User: The target is 4-carboxymuconolactone decarboxylase from Pseudomonadota.

Target sequence: MTDTSTDRRAAAMALLERLETGASERVDANLTDFDEDATEVILGFAFSDVVSRPGIDLKTREMLTVAMLASMGTASGQLDFHMRAALNTGVSRQEIVEIVYQVAVYAGVPAAMNAMSSAKKAFAERDG

Starting nanobody: EVQLVESGGGLVQPGGSLTLSCAASGFKGPISYMAWYRQAPGKKRELVAGVTYNREAFYMDSVKGRFTISRDNAKNSVYLQMNSLRAEDTAVYYCAALSEGKRGRFKMYWGQGTLVTVSS

Predicted starting complex, target first:
Amino acid sequence: MTDTSTDRRAAAMALLERLETGASERVDANLTDFDEDATEVILGFAFSDVVSRPGIDLKTREMLTVAMLASMGTASGQLDFHMRAALNTGVSRQEIVEIVYQVAVYAGVPAAMNAMSSAKKAFAERDG
Amino acid sequence: EVQLVESGGGLVQPGGSLTLSCAASGFKGPISYMAWYRQAPGKKRELVAGVTYNREAFYMDSVKGRFTISRDNAKNSVYLQMNSLRAEDTAVYYCAALSEGKRGRFKMYWGQGTLVTVSS
């Protein structure tokens, strides 16, 4: 590897594996099916440029991501993924419950109730 | 043909140590990420430790301070030094490698696993 952009893409894929086993291959395939550059454009920025930054650890970033996606209310598939990822990075079930209550205060009860649905799916999947 | 071959598993007493090794062959380019996963009976496979090509390492919380991952990029090998082993570390340990394939698509490759049993 002699190119910073090659290292950037590889770092994004490794970070995806920290979030969920098998996510790198699945997400890369979905993005490259849309356009051959999509993984570099989207995840190069999101993960290699932003989420990998050391100023906030990955667990904390996943808590913020869950809160923001729940508050947006328009990206339920992304919220489902990041609820699982949060648990995988060490966020506790009780911490997720507290985040959902915080969403109710600042984004409204309907957003929080939708977030509860995503959280319950992630809890159930982890219980097996 | 891509292959990942694990070795070093076995039976060990609580408090003991083992070193797992994984040799990767058949890859055409650099291996972006290598990792150890484990699967205990009745549980899902879980990430234990990973290391990037630039040797940045990360660990699951329950093994921090006890396990050390390292890699040798010249040999395409990854190692897991496991110290202070506990009964709950009993599992089949799998080596995994993430490499970019054709047209920028990444693929995760898996070894066959090596059994680690921690019991007195």

All structures and effects here come from comparing computed models of the complex, not from measurement.

True or false: the nanobody variant Leu98Tyr + Arg105Asn is predicted to bind less tightly than its parent, the starting design.

Model: True, far less tightly. In the parent's CDR3, Leu98 rests against target Met13 and Ser24, while Arg105 makes a hydrogen bond to target Thr32 and a salt bridge to Asp33. The variant cannot be placed reliably, so its contacts are unknown. Added bulk at 98 or lost charge and reach at 105 could be responsible. The parent stays.

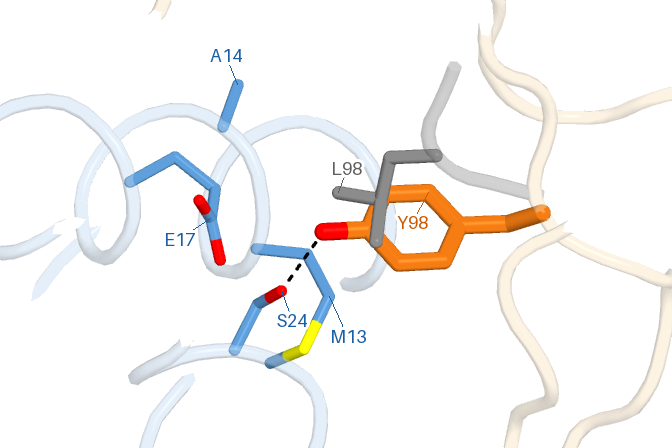
Leu98Tyr, with the old side chain in gray, the new one in orange, and target Met13, Ala14, Glu17 and Ser24 in blue. Dashes in these pictures mark polar contacts in a single prediction; the text goes by what most predictions agree on, which may be fewer bonds.

User: Does Tyr33Phe + Leu98Val make this a weaker binder?

Model: Yes, it is predicted to be weaker, so the parent stands. The binder's Tyr33, in CDR1, lies against target Ala14 and Glu17. Phenylalanine removes its hydroxyl, and valine shortens the side chain facing target Met13. Either might loosen the fit, but there is no dependable model of the new contacts.

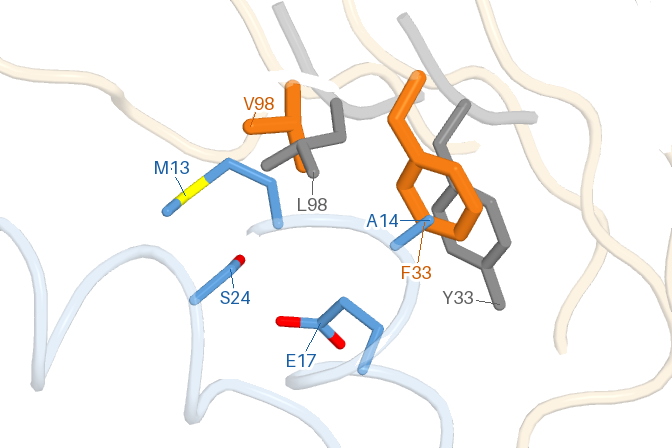
Tyr33Phe + Leu98Val beside target Met13, Ala14, Glu17 and Ser24.

User: Give me a call on Ser32Phe + Arg105Tyr: keep, cut, or indifferent?

Model: Cut; predicted binding worsens sharply. The binder's Ser32, in CDR1, only grazes target Ala10, and phenylalanine needs much more room. Tyrosine at 105 cannot form the salt bridge to target Asp33. With the variant's position uncertain, both remain possible causes.

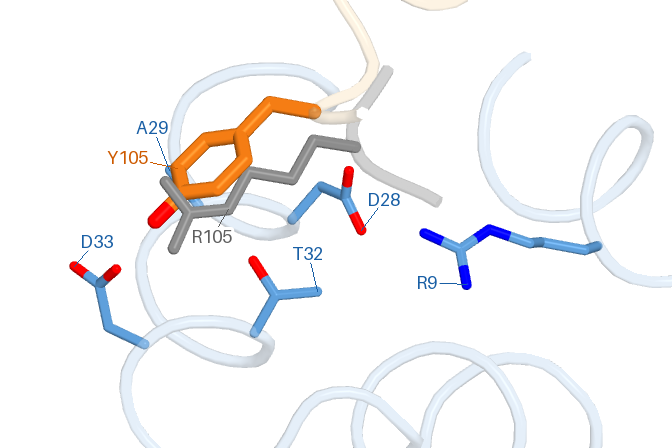
Arg105Tyr, overlaid on the parent's pose, with target Arg9, Asp28, Ala29, Thr32 and Asp33.

User: In short, what is the expected effect of Ser32Leu + Phe106Arg?

Model: It is expected to diminish binding greatly and is dropped. The parent's Phe106, in CDR3, sits against target Arg9, Ala10 and Met13, and its backbone hydrogen-bonds to Asp28. Arginine would bring a positive charge close to target Arg9, plausibly a poor match, though no clear binding mode emerges and position 32 changes too.

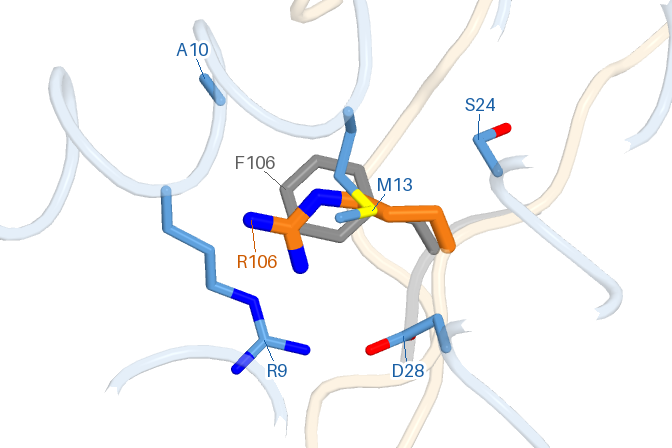
Phe106Arg, overlaid on the parent's pose, with target Arg9, Ala10, Met13, Ser24 and Asp28.

User: How does Pro30Ala + Phe106Leu stack up against the parent?

Model: Far behind in predicted binding, so the parent remains. The binder's Pro30 has no lasting contact with the target but may stiffen CDR1. Leucine keeps position 106 hydrophobic, yet its branched shape may fit less well than the ring. The modelled complex is too uncertain to support either idea.

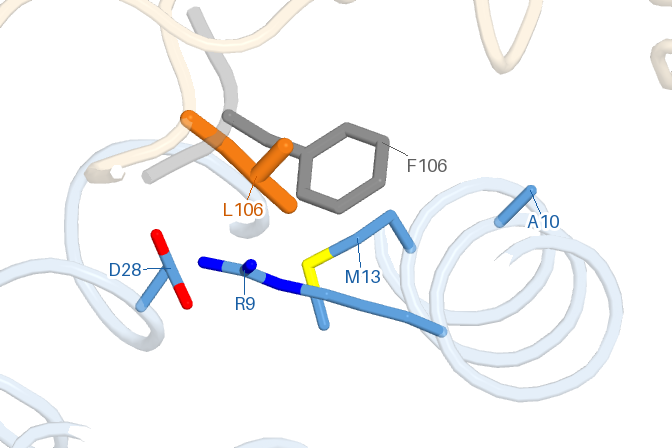
Phe106Leu beside target Arg9, Ala10, Met13 and Asp28.

User: True or false: Ser32Asp + Phe106Glu binds less tightly than the parent.

Model: True; it is predicted to bind much less tightly and is set aside. Both new side chains are acidic, and glutamate replaces a ring lying against the target's nonpolar Ala10 and Met13. Burying a charge there is probably costly, although the variant has no trustworthy pose to show it.

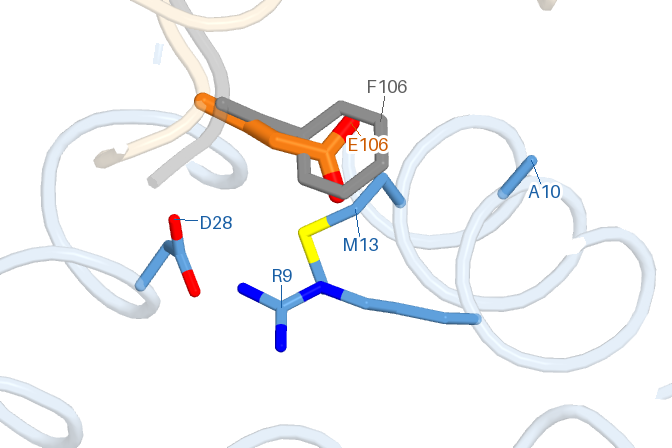
Phe106Glu, overlaid on the parent's pose, with target Arg9, Ala10, Met13 and Asp28.

User: Would Thr52Leu + Phe58His make the nanobody a weaker binder?

Model: Not weaker; it is predicted to be stronger, and becomes the parent. Both positions are in CDR2. Thr52 only brushes target Ala14, whereas leucine settles against Ala10 and Ala11, small nonpolar residues that plausibly suit a larger hydrophobic partner. The binder's His58 lies against target Arg18, as phenylalanine does. In the framework, Arg45 gains a backbone hydrogen bond to target Thr21, and Leu47 now meets target Glu17. Neither mutation can take the credit alone.

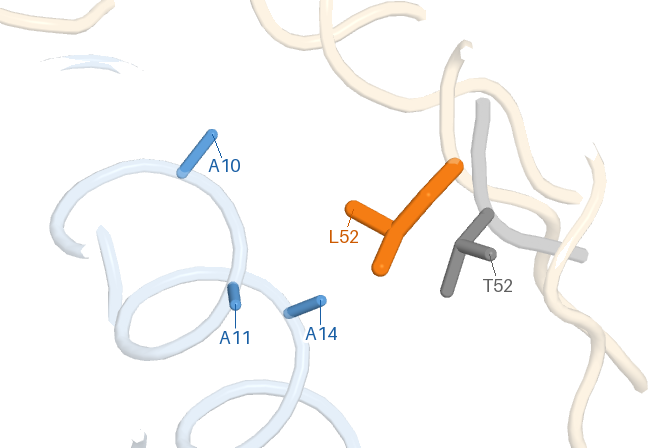
Thr52Leu beside target Ala10, Ala11 and Ala14.

User: Keep, cut, or indifferent on Glu100Gln + Phe106Met?

Model: Keep; predicted binding improves, making this the new parent. In CDR3, Glu100 skims target Arg9, while glutamine makes no consistent contact. Met106 retains the packing against target Arg9 and Met13 and the backbone hydrogen bond to Asp28. It gives up target Ala10, which the binder's Leu98 picks up. Flexible, unbranched methionine may let the loop sit better, but removing the charge at 100 could also matter.

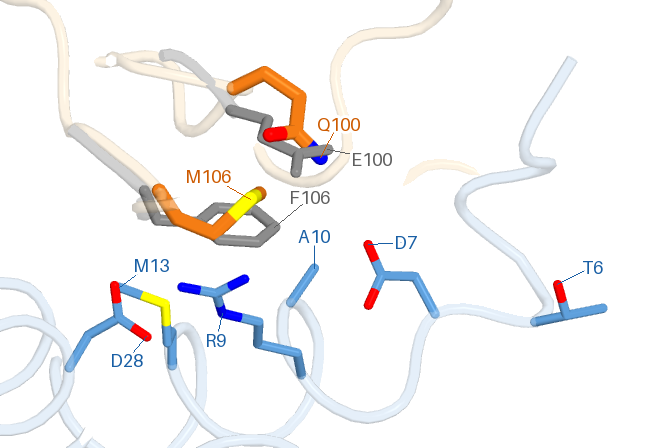
Glu100Gln + Phe106Met beside target Thr6, Asp7, Arg9, Ala10, Met13 and Asp28.

User: What effect on binding is expected from Ser32Lys + Arg105His?

Model: It is expected to enhance binding, and both mutations carry forward. Where serine hardly reaches target Ala10, Lys32 lies against Ala10 and Asp7 and forms a salt bridge with the latter. His105 keeps arginine's packing against target Ala29 and Thr32, with a hydrogen bond replacing the salt bridge to Asp33. The new charge pair is a plausible source of the gain, though the two mutations arrive together.

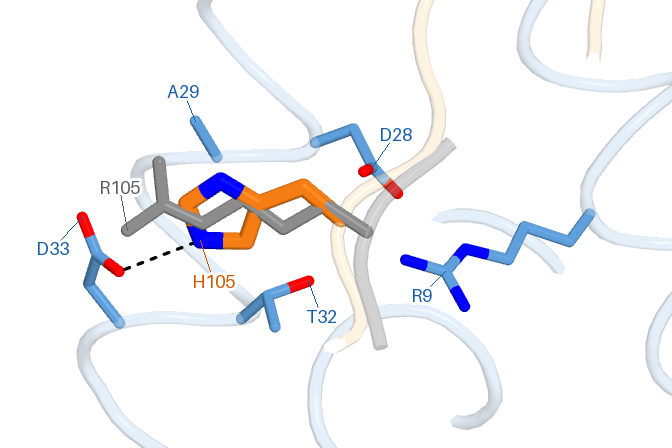
Arg105His beside target Arg9, Asp28, Ala29, Thr32 and Asp33.

User: How does Gly104Asn + Lys107Arg compare with the parent?

Model: Roughly level in predicted binding, so the parent is retained. CDR3 position 104 hydrogen-bonds to target Arg9 through its backbone, which asparagine also does. At 107, lysine and arginine both only graze target Glu25. The unchanged contacts fit the unchanged outcome.

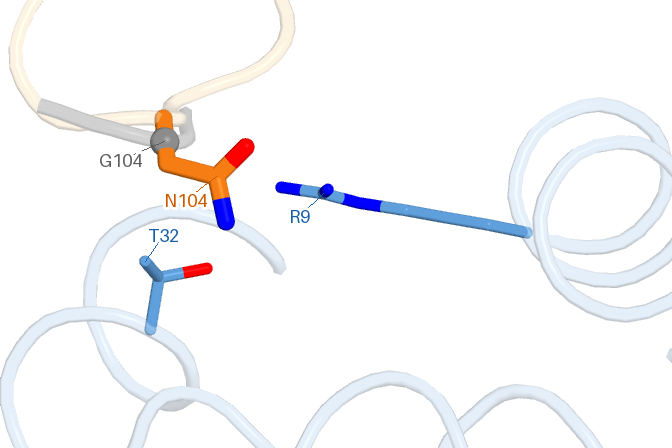
Gly104Asn beside target Arg9 and Thr32.

User: True or false: Leu98Met + Lys107Asn binds less tightly than the parent.

Model: False; predicted binding is roughly equal, and neither mutation is adopted. Met98 covers target Ala10 and Met13 as leucine does. Asn107 gains a hydrogen bond to target Glu25, but the binder's Met106 and Met108 lose their packing against target Asp28 and Glu17, respectively. The gain and losses may cancel.

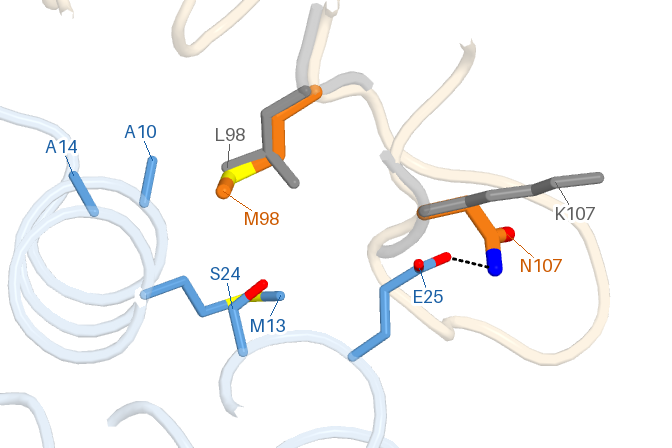
Leu98Met + Lys107Asn beside target Ala10, Met13, Ala14, Ser24 and Glu25.

User: Is the nanobody a weaker binder with Gly29Ser + His105Arg?

Model: Not weaker, just about equivalent in the prediction, so the parent stays. CDR1 position 29 has no stable target contact either way. Arg105 restores the salt bridge to target Asp33 in place of histidine's hydrogen bond, and still rests on Ala29 and Thr32. This patch appears to accept either residue.

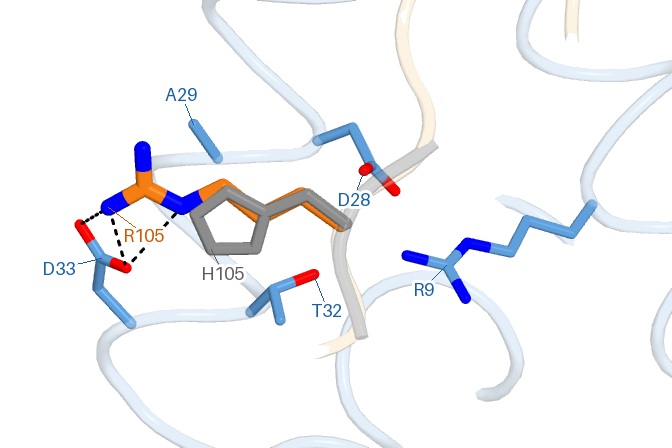
His105Arg beside target Arg9, Asp28, Ala29, Thr32 and Asp33.

User: What is your call on Leu52Thr + Met106Phe: keep, cut, or indifferent?

Model: Cut; predicted binding falls steeply. Threonine at 52 loses leucine's contact with target Ala11. Phe106 regains target Ala10 but stops packing against Asp28, while keeping the backbone bond. The binder's Leu98 loses target Ala10, and His105 loses target Ala29 and its hydrogen bond to Asp33. Framework Trp110 gains target Thr21, apparently too little to offset losses across two loops.

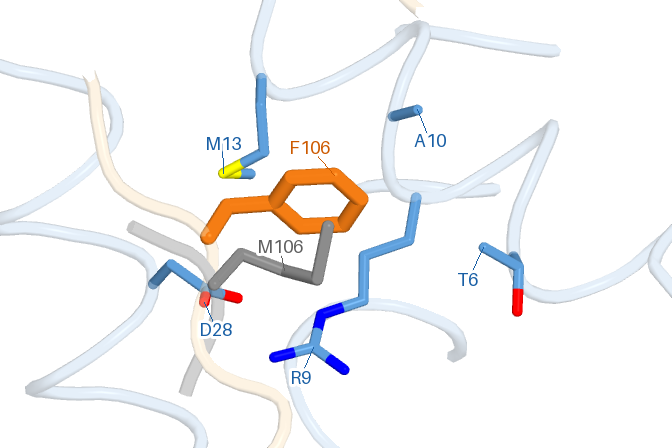
Met106Phe beside target Thr6, Arg9, Ala10, Met13 and Asp28.

User: Briefly, what should Tyr33His + Leu98Phe do to binding?

Model: It is expected to diminish binding greatly, so the parent holds. His33 still meets target Ala14, Phe98 still meets target Ala10 and Met13, and the binder's His105 even gains a hydrogen bond to target Thr32. The contacts do not explain this drop.

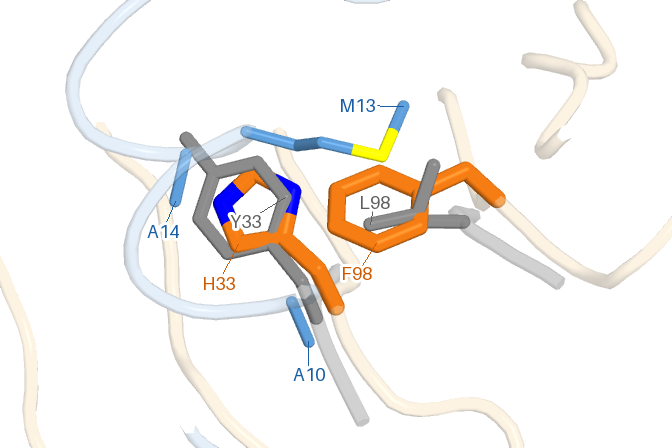
Tyr33His + Leu98Phe beside target Ala10, Met13 and Ala14.

User: Where does Lys32Asp + His58Tyr stand against the parent?

Model: Far behind in predicted binding, and it is discarded. Aspartate puts a negative charge where lysine pairs with target Asp7, so repulsion is a reasonable guess. Tyrosine also brings a larger ring to the position facing target Arg18. The variant has no reliable placement, and the two effects cannot be separated.

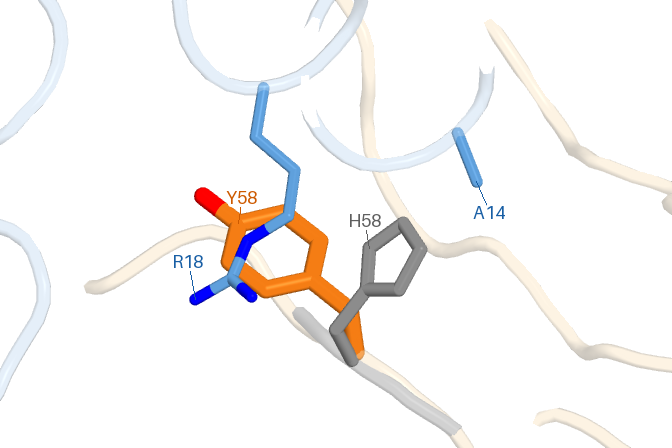
His58Tyr, overlaid on the parent's pose, with target Ala14 and Arg18.

User: True or false: Leu98Trp + Gly104Leu binds less tightly than the parent.

Model: True, it is predicted to bind less tightly, and the parent stays. Trp98 adds target Arg9 to leucine's contacts with Ala10 and Met13. Leu104 keeps the backbone bond to target Arg9 and reaches Glu36, and the binder's Leu52 gains target Ala10. However, Lys32 loses its salt bridge to target Asp7. The extra bulk may shift the interface, trading a useful charge pair for less valuable packing.

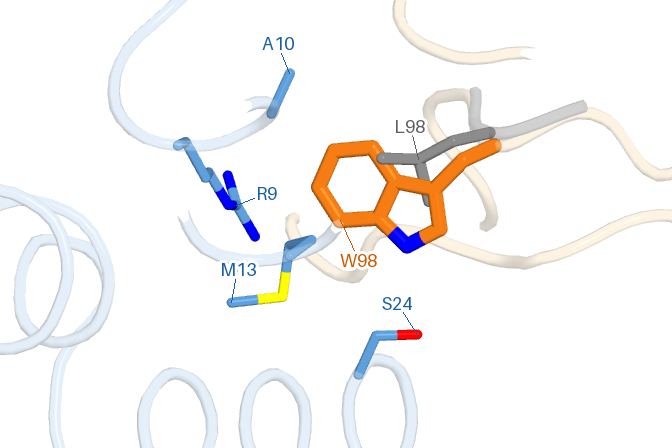
Leu98Trp beside target Arg9, Ala10, Met13 and Ser24.

User: Does His58Phe + Met106Phe weaken the binder?

Model: Yes, predicted binding is weaker, so neither is kept. Either ring at 58 rests against target Arg18. Phe106 again trades packing against target Asp28 for Ala10, and the binder's His105 again loses target Ala29. That repetition suggests methionine suits this loop better, although each return to phenylalanine comes with a second mutation.

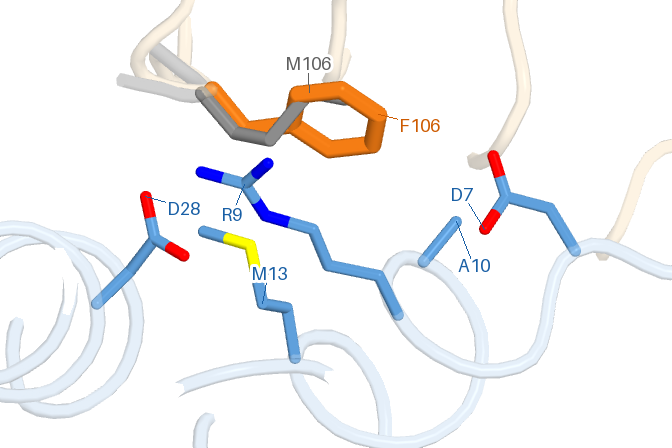
Met106Phe beside target Asp7, Arg9, Ala10, Met13 and Asp28.

User: Which design comes out best overall?

Model: The one carrying Ser32Lys + Thr52Leu + Phe58His + Glu100Gln + Arg105His + Phe106Met. It is predicted to bind far better than the start, and its interface is modelled with confidence.

Its sequence: EVQLVESGGGLVQPGGSLTLSCAASGFKGPIKYMAWYRQAPGKKRELVAGVLYNREAHYMDSVKGRFTISRDNAKNSVYLQMNSLRAEDTAVYYCAALSQGKRGHMKMYWGQGTLVTVSS

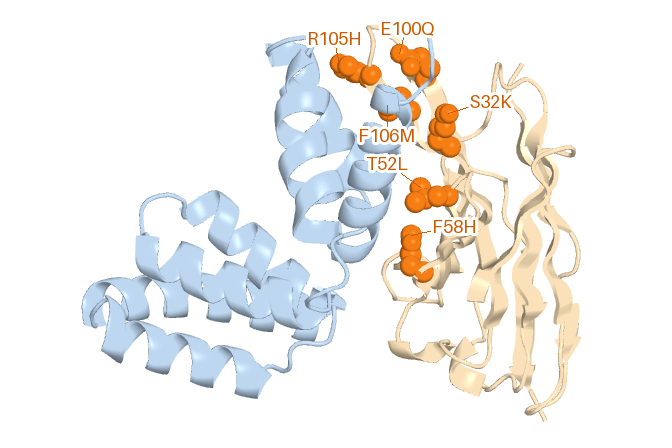
The whole final complex, with the target in pale blue, the binder in pale orange, and side chains that differ from the start as orange spheres.

User: What does this target want from a binder?

Model: The predictions favor medium-sized hydrophobic side chains along the target's helical stretch from Arg9 to Met13: leucine at binder position 52, leucine or methionine at 98, and methionine at 106. Nearby, they favor keeping Tyr33 against target Ala14 and His58 against target Arg18. For the acidic residues, they favor lysine at 32 to pair with target Asp7, and histidine or arginine at 105 to engage target Asp33.

The best model also has backbone hydrogen bonds from binder positions 104, 106 and 108 to target Arg9, Asp28 and Glu25, respectively. Framework Tyr37, Arg45 and Leu47 cover the target's Glu17, Arg18 and Thr21, and Lys44 pairs with target Glu125, though no variant tests these framework residues.

The predictions tolerate serine at 29, asparagine at 104, and arginine or asparagine at 107. They disfavor variants with aromatic rings or valine at 98, a charge at 106, aspartate at 32, or asparagine or tyrosine at 105. Because every variant changes two positions, each single-residue preference is an inference.